The surface this binder covers on the Campylobacter chemotaxis protein methyltransferase CheR is made mostly of loops, with contributions from helices and a strand. It combines a patch of aromatic and other hydrophobic side chains with a stretch of polar and charged ones.

Target sequence: MPQLQAAIYYAREEFDSVRILCAPCSTGDEAYSLGMLAHSNLFDVNRVSIVGVDINSEAIDSCKKGVYSERSLHRLNDNQKNIYFTKRDGKYEIKREMLPRCEFNVANIFDDAIFKLGKFDIIFSRNMMIYFNEEFKLKTVERFHKILSDHGRLYVGHADLVPFTTLYKKHISNRTTYYAKA

The starting design is a helical minibinder of 72 residues: MSGEHAREYEEVLAFARRVGQKDPEAGLVAYMARQKLDMAEDRYAGVDREIYDASLDRAMRESREALEALEQ

This is the structural model for those sequences.
């Protein structure tokens, strides 16, 4: 969780209110983890808004249900599970009332509909670009650039290897990599 | 996941990476194929072994078919 923690610390220090995009959001682990980190780090959760998008409608259905197996939550300690989840029938349901607003939508990131979501101060795009060639990686980060705010940061997964582009400046801070507008 | 399923899972992922390298639009299909396999493994963990195996087989088959359609 070092990237997620770094993003929350930056957002708390830099913005009065923050909009965070998870693209892709998969089944919601990243989005809900960001929400829990905002709450546990005393960031006023009413000042945080999280939007998750994914091309897979079944993943989005899972995000909206917010119900997870113990295996899915293996990285959380018992205290975190007790604070943020209700255990029912051997599964864990997320307690949304303690978390920032989370919105989940089916979307293709190459569809122009993502531009209608507004601008974001933090964009996470992890574990998807590993499947793209260099051209498609550049197209992806170019589209994120158009919806990233001026002081915003783009976080990618360790293996997502963003090619060189003049649109971004790569930064490494506390062993965490992020991209800012050049 | 069983050893046989783990090997087949890795083969589907390797296929997905090859398709994504040749056809940029296939990258999203490759991403979704991986995601469907991960979701099937998590959704059916802890249920009857026969149901679990059938669910993984279905997810792997669907992913291969989608990737093969793009490669052709």
């Amino acid at each position: 969780m070092p990237q997620l923690q770094a993003a929350i610390y930056y957002a708390r220090e830099e913005f009065d209110s923050v909009r965070i995009l998870c693209a892709p959001c998969s089944t919601g682990d990243e989005a809900y983890s960001l929400g829990m980190l905002a709450h546990s780090n005393l960031f006023d959760v009413n000042r945080v808004s999280i939007v998750g998008v994914d091309i897979n409608s079944e993943a989005i259905d899972s995000c909206k249900k917010g119900v997870y197996s113990e295996r899915s939550l293996h990285r959380l300690n018992d205290n975190q599970k007790n604070i943020y989840f209700t255990k029912r029938d051997g599964k864990y349901e997320i307690k949304r009332e303690m978390l920032p607003r989370c919105e989940f939508n089916v979307a293709n990131i190459f569809d122009d509909a993502i531009f209608k979501l507004g601008k974001f101060d933090i964009i996470f795009s992890r574990n998807m670009m590993i499947y793209f060639n260099e051209e498609f990686k550049l197209k992806t980060v170019e589209r994120f650039h158009k919806i990233l705010s001026d002081h915003g940061r783009l976080y990618v997964g360790h293996a997502d290897l963003v090619p060189f582009t003049t649109l971004y400046k790569k930064h490494i801070s506390n062993r965490t990599t992020y991209y800012a507008k050049a | 996941m069983s050893g046989e399923h783990a090997r087949e899972y890795e083969e589907v992922l390797a296929f997905a990476r090859r398709v994504g390298q040749k056809d940029p639009e296939a990258g999203l299909v490759a991403y979704m194929a991986r995601q469907k396999l991960d979701m099937a493994e998590d959704r059916y963990a802890g249920v009857d072994r026969e149901i679990y195996d059938a669910s993984l087989d279905r997810a792997m088959r669907e992913s291969r078919e989608a990737l093969e359609a793009l490669e052709q």

Every structure and binding outcome here comes from computation, and nothing is measured. Mutations are always in the binder. Each candidate is built from the best design so far, the incumbent, and its mutations carry forward only if it wins.

## Candidate 1

Problem: What follows from Arg17 to Leu and Gln21 to Tyr in helix 1, with Leu28 to Tyr in helix 2?

Solution: Predicted binding is reduced. In the incumbent, Arg17 rests on target Tyr131, Gln21 grazes that loop, and Leu28 meets target Ile55, Phe110 and Phe132. Tyrosine may crowd this hydrophobic patch, but the candidate cannot be placed reliably.

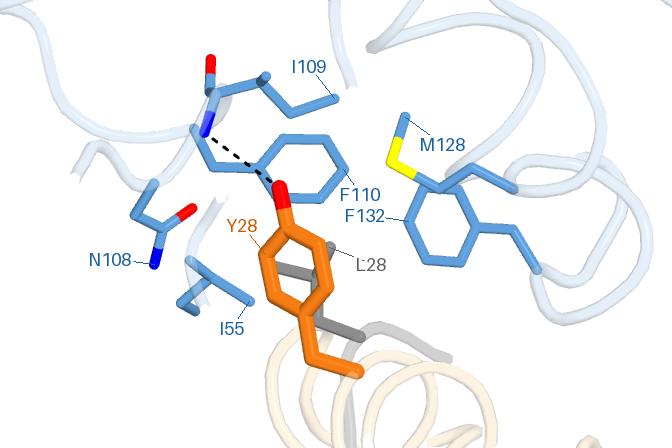
Leu28 to Tyr, with the old side chain gray, the new one orange, and target residues including Ile55, Phe110 and Phe132 blue. Here and below, any dashes link polar atoms that lie close in one sampled model; the text follows the consensus of the predictions, so the two can differ.

## Candidate 2

Problem: How does helix 2 take Pro24 to Ala, Tyr31 to Arg and Glu41 to Gln?

Solution: The candidate underperforms in silico. Binder Pro24 normally contacts target Phe136, Tyr31 lies against target Met128 and hydrogen-bonds to Asp54, and Glu41 forms a salt bridge with target Arg71. The new pose is uncertain, though losing an aromatic ring or a charge pair could each matter.

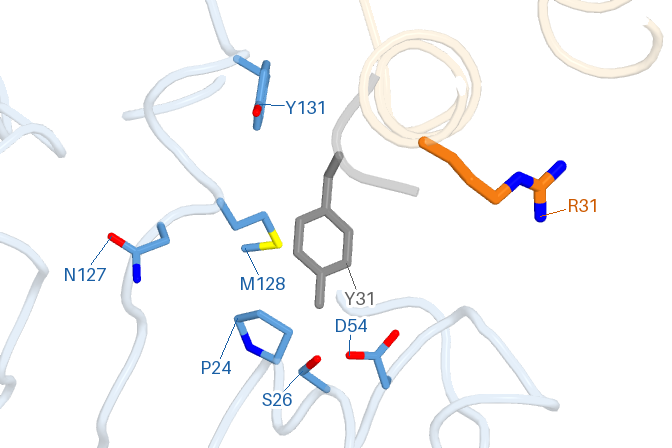
Tyr31 to Arg, laid onto the earlier pose, near target Pro24, Asp54, Met128 and Tyr131.

## Candidate 3

Problem: What about one mutation per helix: Gln21 to Glu, Val29 to Ile and Ser55 to Lys?

Solution: Predicted binding is greatly improved, and all three enter the new incumbent. Their own contacts do not explain why: position 21 still only brushes the target, and positions 29 and 55 have no lasting contact before or after. Elsewhere, binder Leu13 gains packing on target Tyr131, while the Gly20 backbone and Glu25 gain hydrogen bonds to target Asn133 and Asn108, respectively. Leu28 loses its packing on target Ile55, as does Arg34 on target Tyr131. The binder may settle a little differently, but no single mutation can be credited.

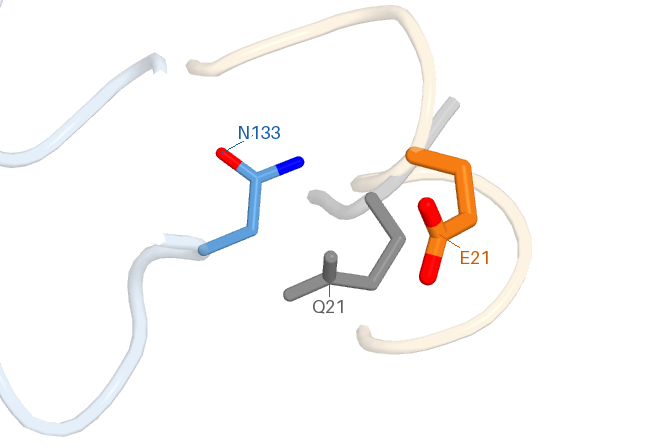
Gln21 to Glu beside target Asn133, with the old binder laid onto the new pose.

## Candidate 4

Problem: What comes of Asp23 to Phe in a loop and Leu28 to Ile in helix 2?

Solution: The pair is computed to be unfavorable. Asp23 skims target Phe136, whereas Phe23 finds no steady partner. Ile28 keeps target Phe110 and Phe132 but exchanges Met128 for Ile55 and Phe136. Binder Pro24 also loses target Phe110, and Glu25 its bond to target Asn108. Side-chain shape may matter here as well as hydrophobicity.

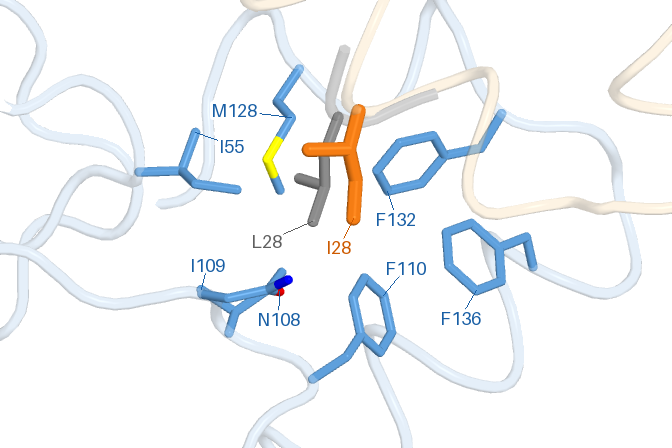
Leu28 to Ile among target Ile55, Phe110, Met128, Phe132 and Phe136.

## Candidate 5

Problem: How do Gly27 to Leu and Asp42 to Ala, both in helix 2, fare?

Solution: They are expected to reduce affinity sharply. Gly27 lightly touches target Tyr131 and Phe132, where leucine may lack room. Asp42 hydrogen-bonds to target Ser69 and Ser72, which an alanine side chain cannot do. No dependable pose emerges to test either explanation.

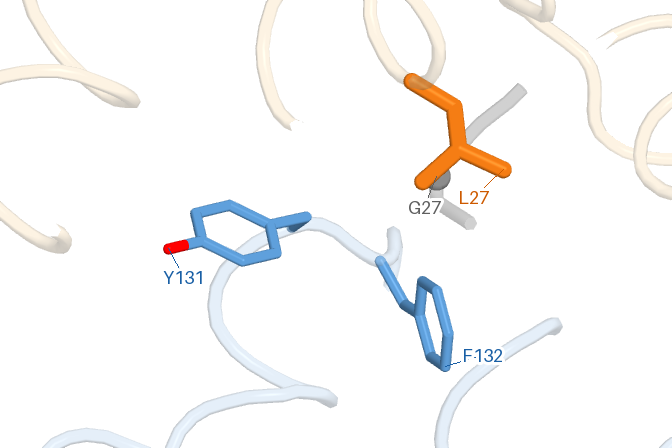
Gly27 to Leu beside target Tyr131 and Phe132.

## Candidate 6

Problem: Suppose helix 2 receives Pro24 to Met, Tyr31 to Met and Met32 to Thr. What happens?

Solution: The candidate underperforms badly in silico, with its placement unresolved. In the incumbent, binder Pro24 meets target Phe110 and Phe136, Tyr31 bonds to target Asp54, and Met32 covers target Ile55 and Asn56. Methionine has neither tyrosine's ring nor its hydroxyl, a plausible part of the cost.

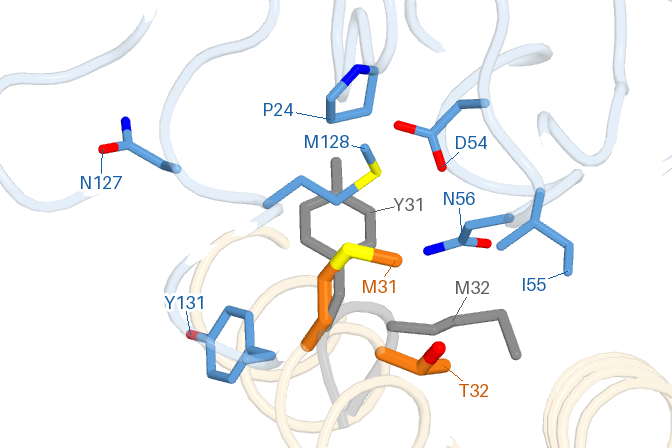
Tyr31 to Met and Met32 to Thr near target Asp54, Ile55, Asn56 and Met128.

## Candidate 7

Problem: What do added aromatics bring, with Gly20 to Phe in helix 1 and Met32 to Tyr in helix 2?

Solution: Predicted binding is much reduced. Beforehand, the Gly20 backbone bonds to target Asn133, and Met32 leans on target Ile55 and Asn56. Either ring might obstruct this close approach, although the modelled complex is too uncertain to tell.

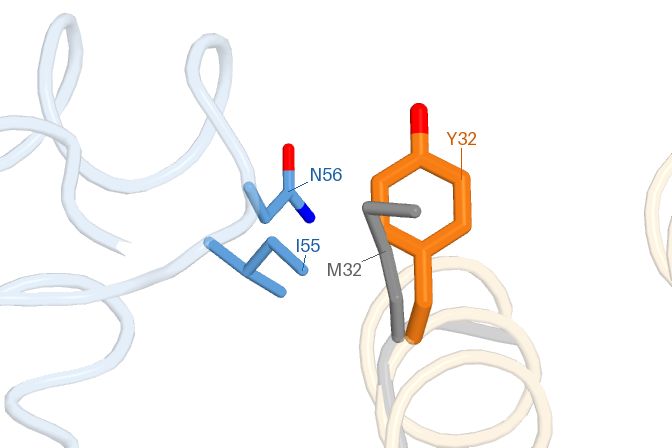
Met32 to Tyr beside target Ile55 and Asn56.

## Candidate 8

Problem: At the same positions, what of Gly20 to Tyr and Met32 to Gln?

Solution: This is computed to be strongly unfavorable. Tyr20 lies against target Phe132 and Asn133, but glycine's backbone hydrogen bond is gone. Gln32 keeps methionine's partners, while target Ile55 gains binder Leu28 and loses binder Tyr31. The added packing may be a poor trade for the bond.

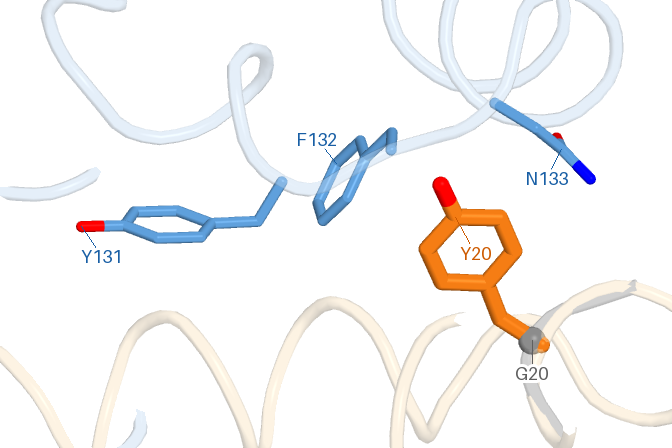
Gly20 to Tyr beside target Tyr131, Phe132 and Asn133.

## Candidate 9

Problem: Where do Tyr9 to Val and Gly20 to Thr in helix 1, plus Gly27 to Asp in helix 2, lead?

Solution: They are expected to reduce affinity greatly, and no trustworthy pose results. Tyr9 and Gly27 originally graze target Tyr131, and Gly20 bonds to target Asn133. Both glycines may suit this loop because their lack of a side chain lets the helices sit close.

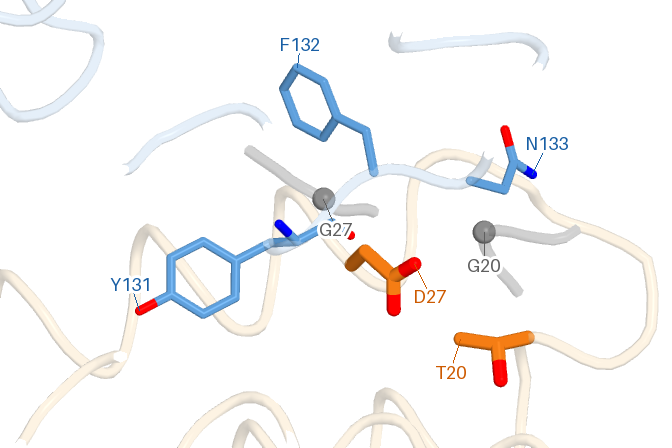
Gly27 to Asp and Gly20 to Thr near target Tyr131, Phe132 and Asn133.

## Candidate 10

Problem: What is the effect of smaller side chains in helix 2: Glu25 to Ser, Tyr31 to Val and Gln35 to Ala?

Solution: In silico, the candidate underperforms by a wide margin. The original residues hydrogen-bond to target Asn108, Asp54 and Ser26, respectively. The new contacts are unknown, but valine and alanine side chains cannot form such bonds, which probably contributes.

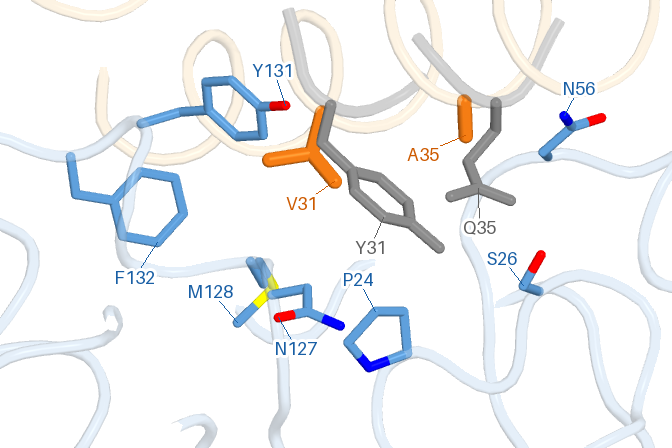
Tyr31 to Val and Gln35 to Ala near target Ser26, Asn56, Met128 and Tyr131.

## Candidate 11

Problem: How do Asp23 to Met in the loop, Met39 to Lys in helix 2 and Lys55 to His in helix 3 combine?

Solution: Predicted binding is heavily reduced, with no clear docking position. Asp23 only skims target Phe136 and Lys55 has no steady partner, but Met39 nestles against target Thr27, Glu58 and Ala59. Despite the nearby glutamate, lysine might pay a penalty for partly burying its charge.

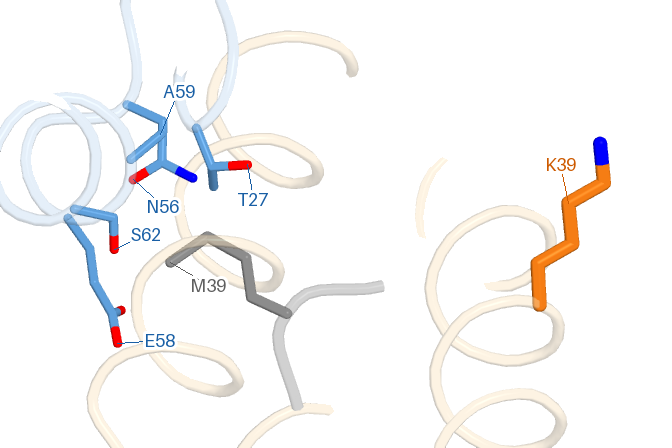
Met39 to Lys, laid onto the earlier pose, near target Thr27, Glu58 and Ala59.

## Candidate 12

Problem: What do Gln35 to His and Glu41 to Lys do in helix 2?

Solution: Together they are computed to be highly unfavorable. Gln35 bonds to target Ser26, and Glu41 pairs with target Arg71. Histidine may miss the bonding geometry and lysine may repel the arginine, though no reliable structure confirms either.

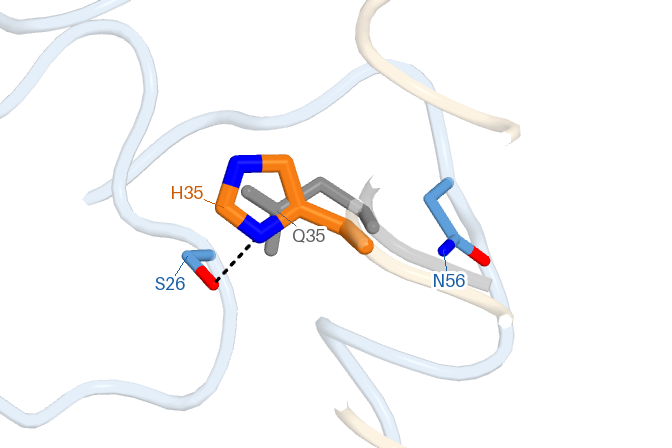
Gln35 to His beside target Ser26 and Asn56.

## Candidate 13

Problem: What results from Glu25 to Asn and Met32 to Ser, also in helix 2?

Solution: The candidate outperforms the incumbent in silico and replaces it. Asn25 preserves the hydrogen bond to target Asn108 without a charge. Ser32 only brushes target Ile55 and Asn56, where methionine packs, and binder Tyr31 loses target Ile55. Reduced packing does not explain the gain, and either mutation could be responsible.

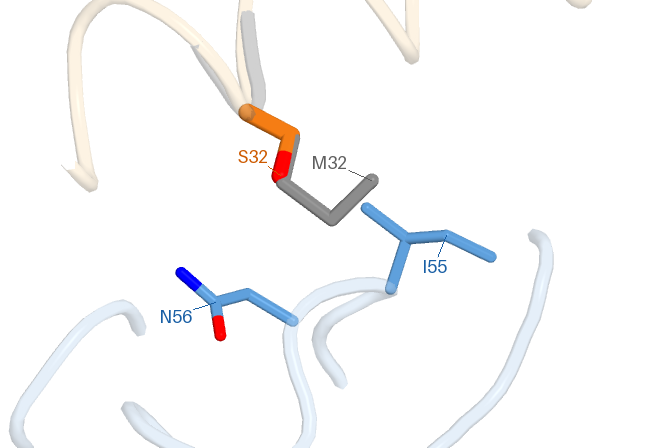
Met32 to Ser beside target Ile55 and Asn56.

## Candidate 14

Problem: How does helix 2 respond to Leu28 to Tyr, Tyr31 to Phe and Ser32 to Leu?

Solution: Predicted binding is steeply reduced, and the pose becomes doubtful. Leu28 fits among target Phe110, Met128 and Phe132, where tyrosine may be too bulky. Phe31 lacks the hydroxyl for bonding to target Asp54, and Leu32 adds bulk where serine grazes target Ile55 and Asn56. These effects cannot be separated.

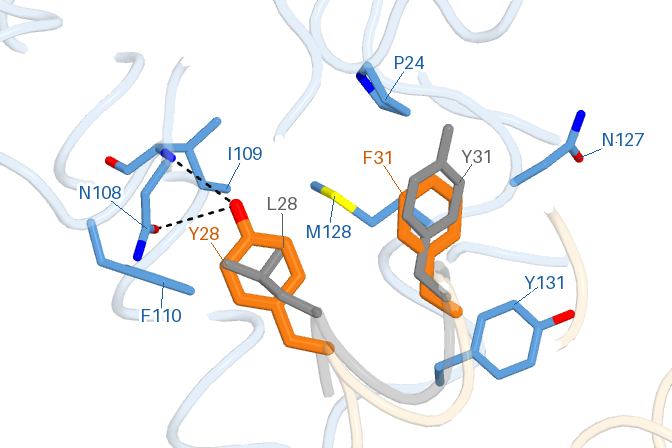
Leu28 to Tyr and Tyr31 to Phe near target Pro24, Phe110, Met128 and Tyr131.

## Candidate 15

Problem: What changes with Arg34 to Val and Asp42 to Asn in helix 2?

Solution: The mutations are expected to reduce affinity. Val34 packs against target Tyr131, which arginine only skims, and binder Ala16 and Arg17 join it. Neutral Asn42, however, loses aspartate's hydrogen bonds to target Ser69 and Ser72. The Glu41 backbone bond to target Arg71 and the Arg43 salt bridge to target Glu58 also vanish, and target Asn133 switches from binder Gly20 to Glu21. The extra packing apparently cannot offset the polar losses.

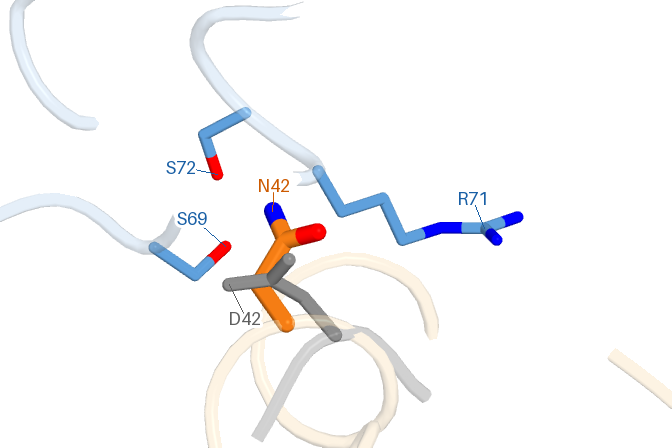
Asp42 to Asn beside target Ser69, Arg71 and Ser72.

## Candidate 16

Problem: What if helix 2 carries Tyr31 to Ile, Met39 to Tyr and Glu41 to Trp?

Solution: The candidate underperforms severely in silico. Ile31 retains target Met128 and Tyr131 but loses target Pro24 and Asp54. Tyr39 gives up methionine's packing on target Thr27, Glu58 and Ala59, while Trp41 keeps the backbone bond to target Arg71. Binder Gly20, Gln35 and Arg43 lose polar links to target Asn133, Ser26 and Glu58, suggesting a disturbance across the interface.

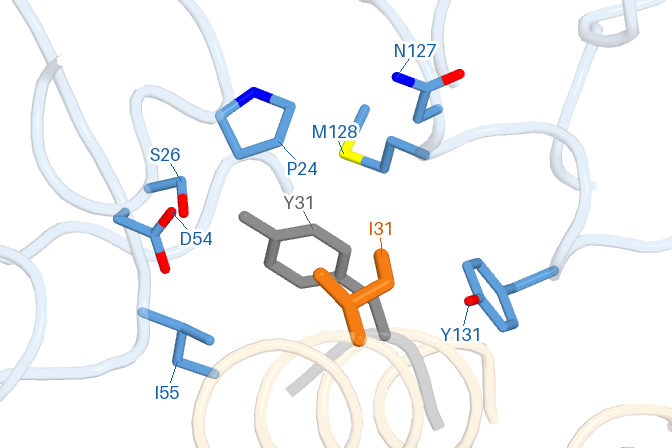
Tyr31 to Ile near target Pro24, Asp54, Met128 and Tyr131.

## What the target wants

The best design is candidate 13, which far outperforms the start in silico and carries Gln21 to Glu, Glu25 to Asn, Val29 to Ile, Met32 to Ser and Ser55 to Lys.

Final sequence: MSGEHAREYEEVLAFARRVGEKDPNAGLIAYSARQKLDMAEDRYAGVDREIYDAKLDRAMRESREALEALEQ

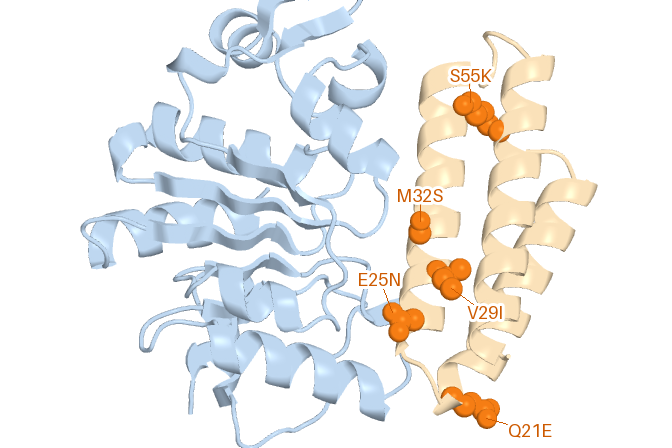
The final complex, with the target pale blue, the binder pale orange and side chains that differ from the start as orange spheres.

Helix 2 carries most of this confidently predicted interface. Because every candidate combines mutations, the preferences at single positions are inferences.

At the center, the predictions favor tyrosine at binder position 31, packing against target Pro24, Met128 and Tyr131 and hydrogen-bonding to Asp54. They favor nonpolar support from Leu28 and binder Pro24 around target Phe110, Leu13 and Ala30 on target Tyr131, and Met39 against target Thr27, Glu58 and Ala59.

Among polar contacts, they favor Asn25 for target Asn108, Gln35 for target Ser26, Asp54 and Asn56, Asp42 for target Ser69 and Ser72, and Arg43 for target Glu58 and Ser62. The backbones of Gly20 and Glu41 bond to target Asn133 and Arg71, and a small serine suffices at binder position 32.

The predictions argue against adding side chains at the binder's Gly20 or Gly27, replacing its Tyr31, reshaping Leu28 or Met39, and trading hydrogen bonds for extra packing.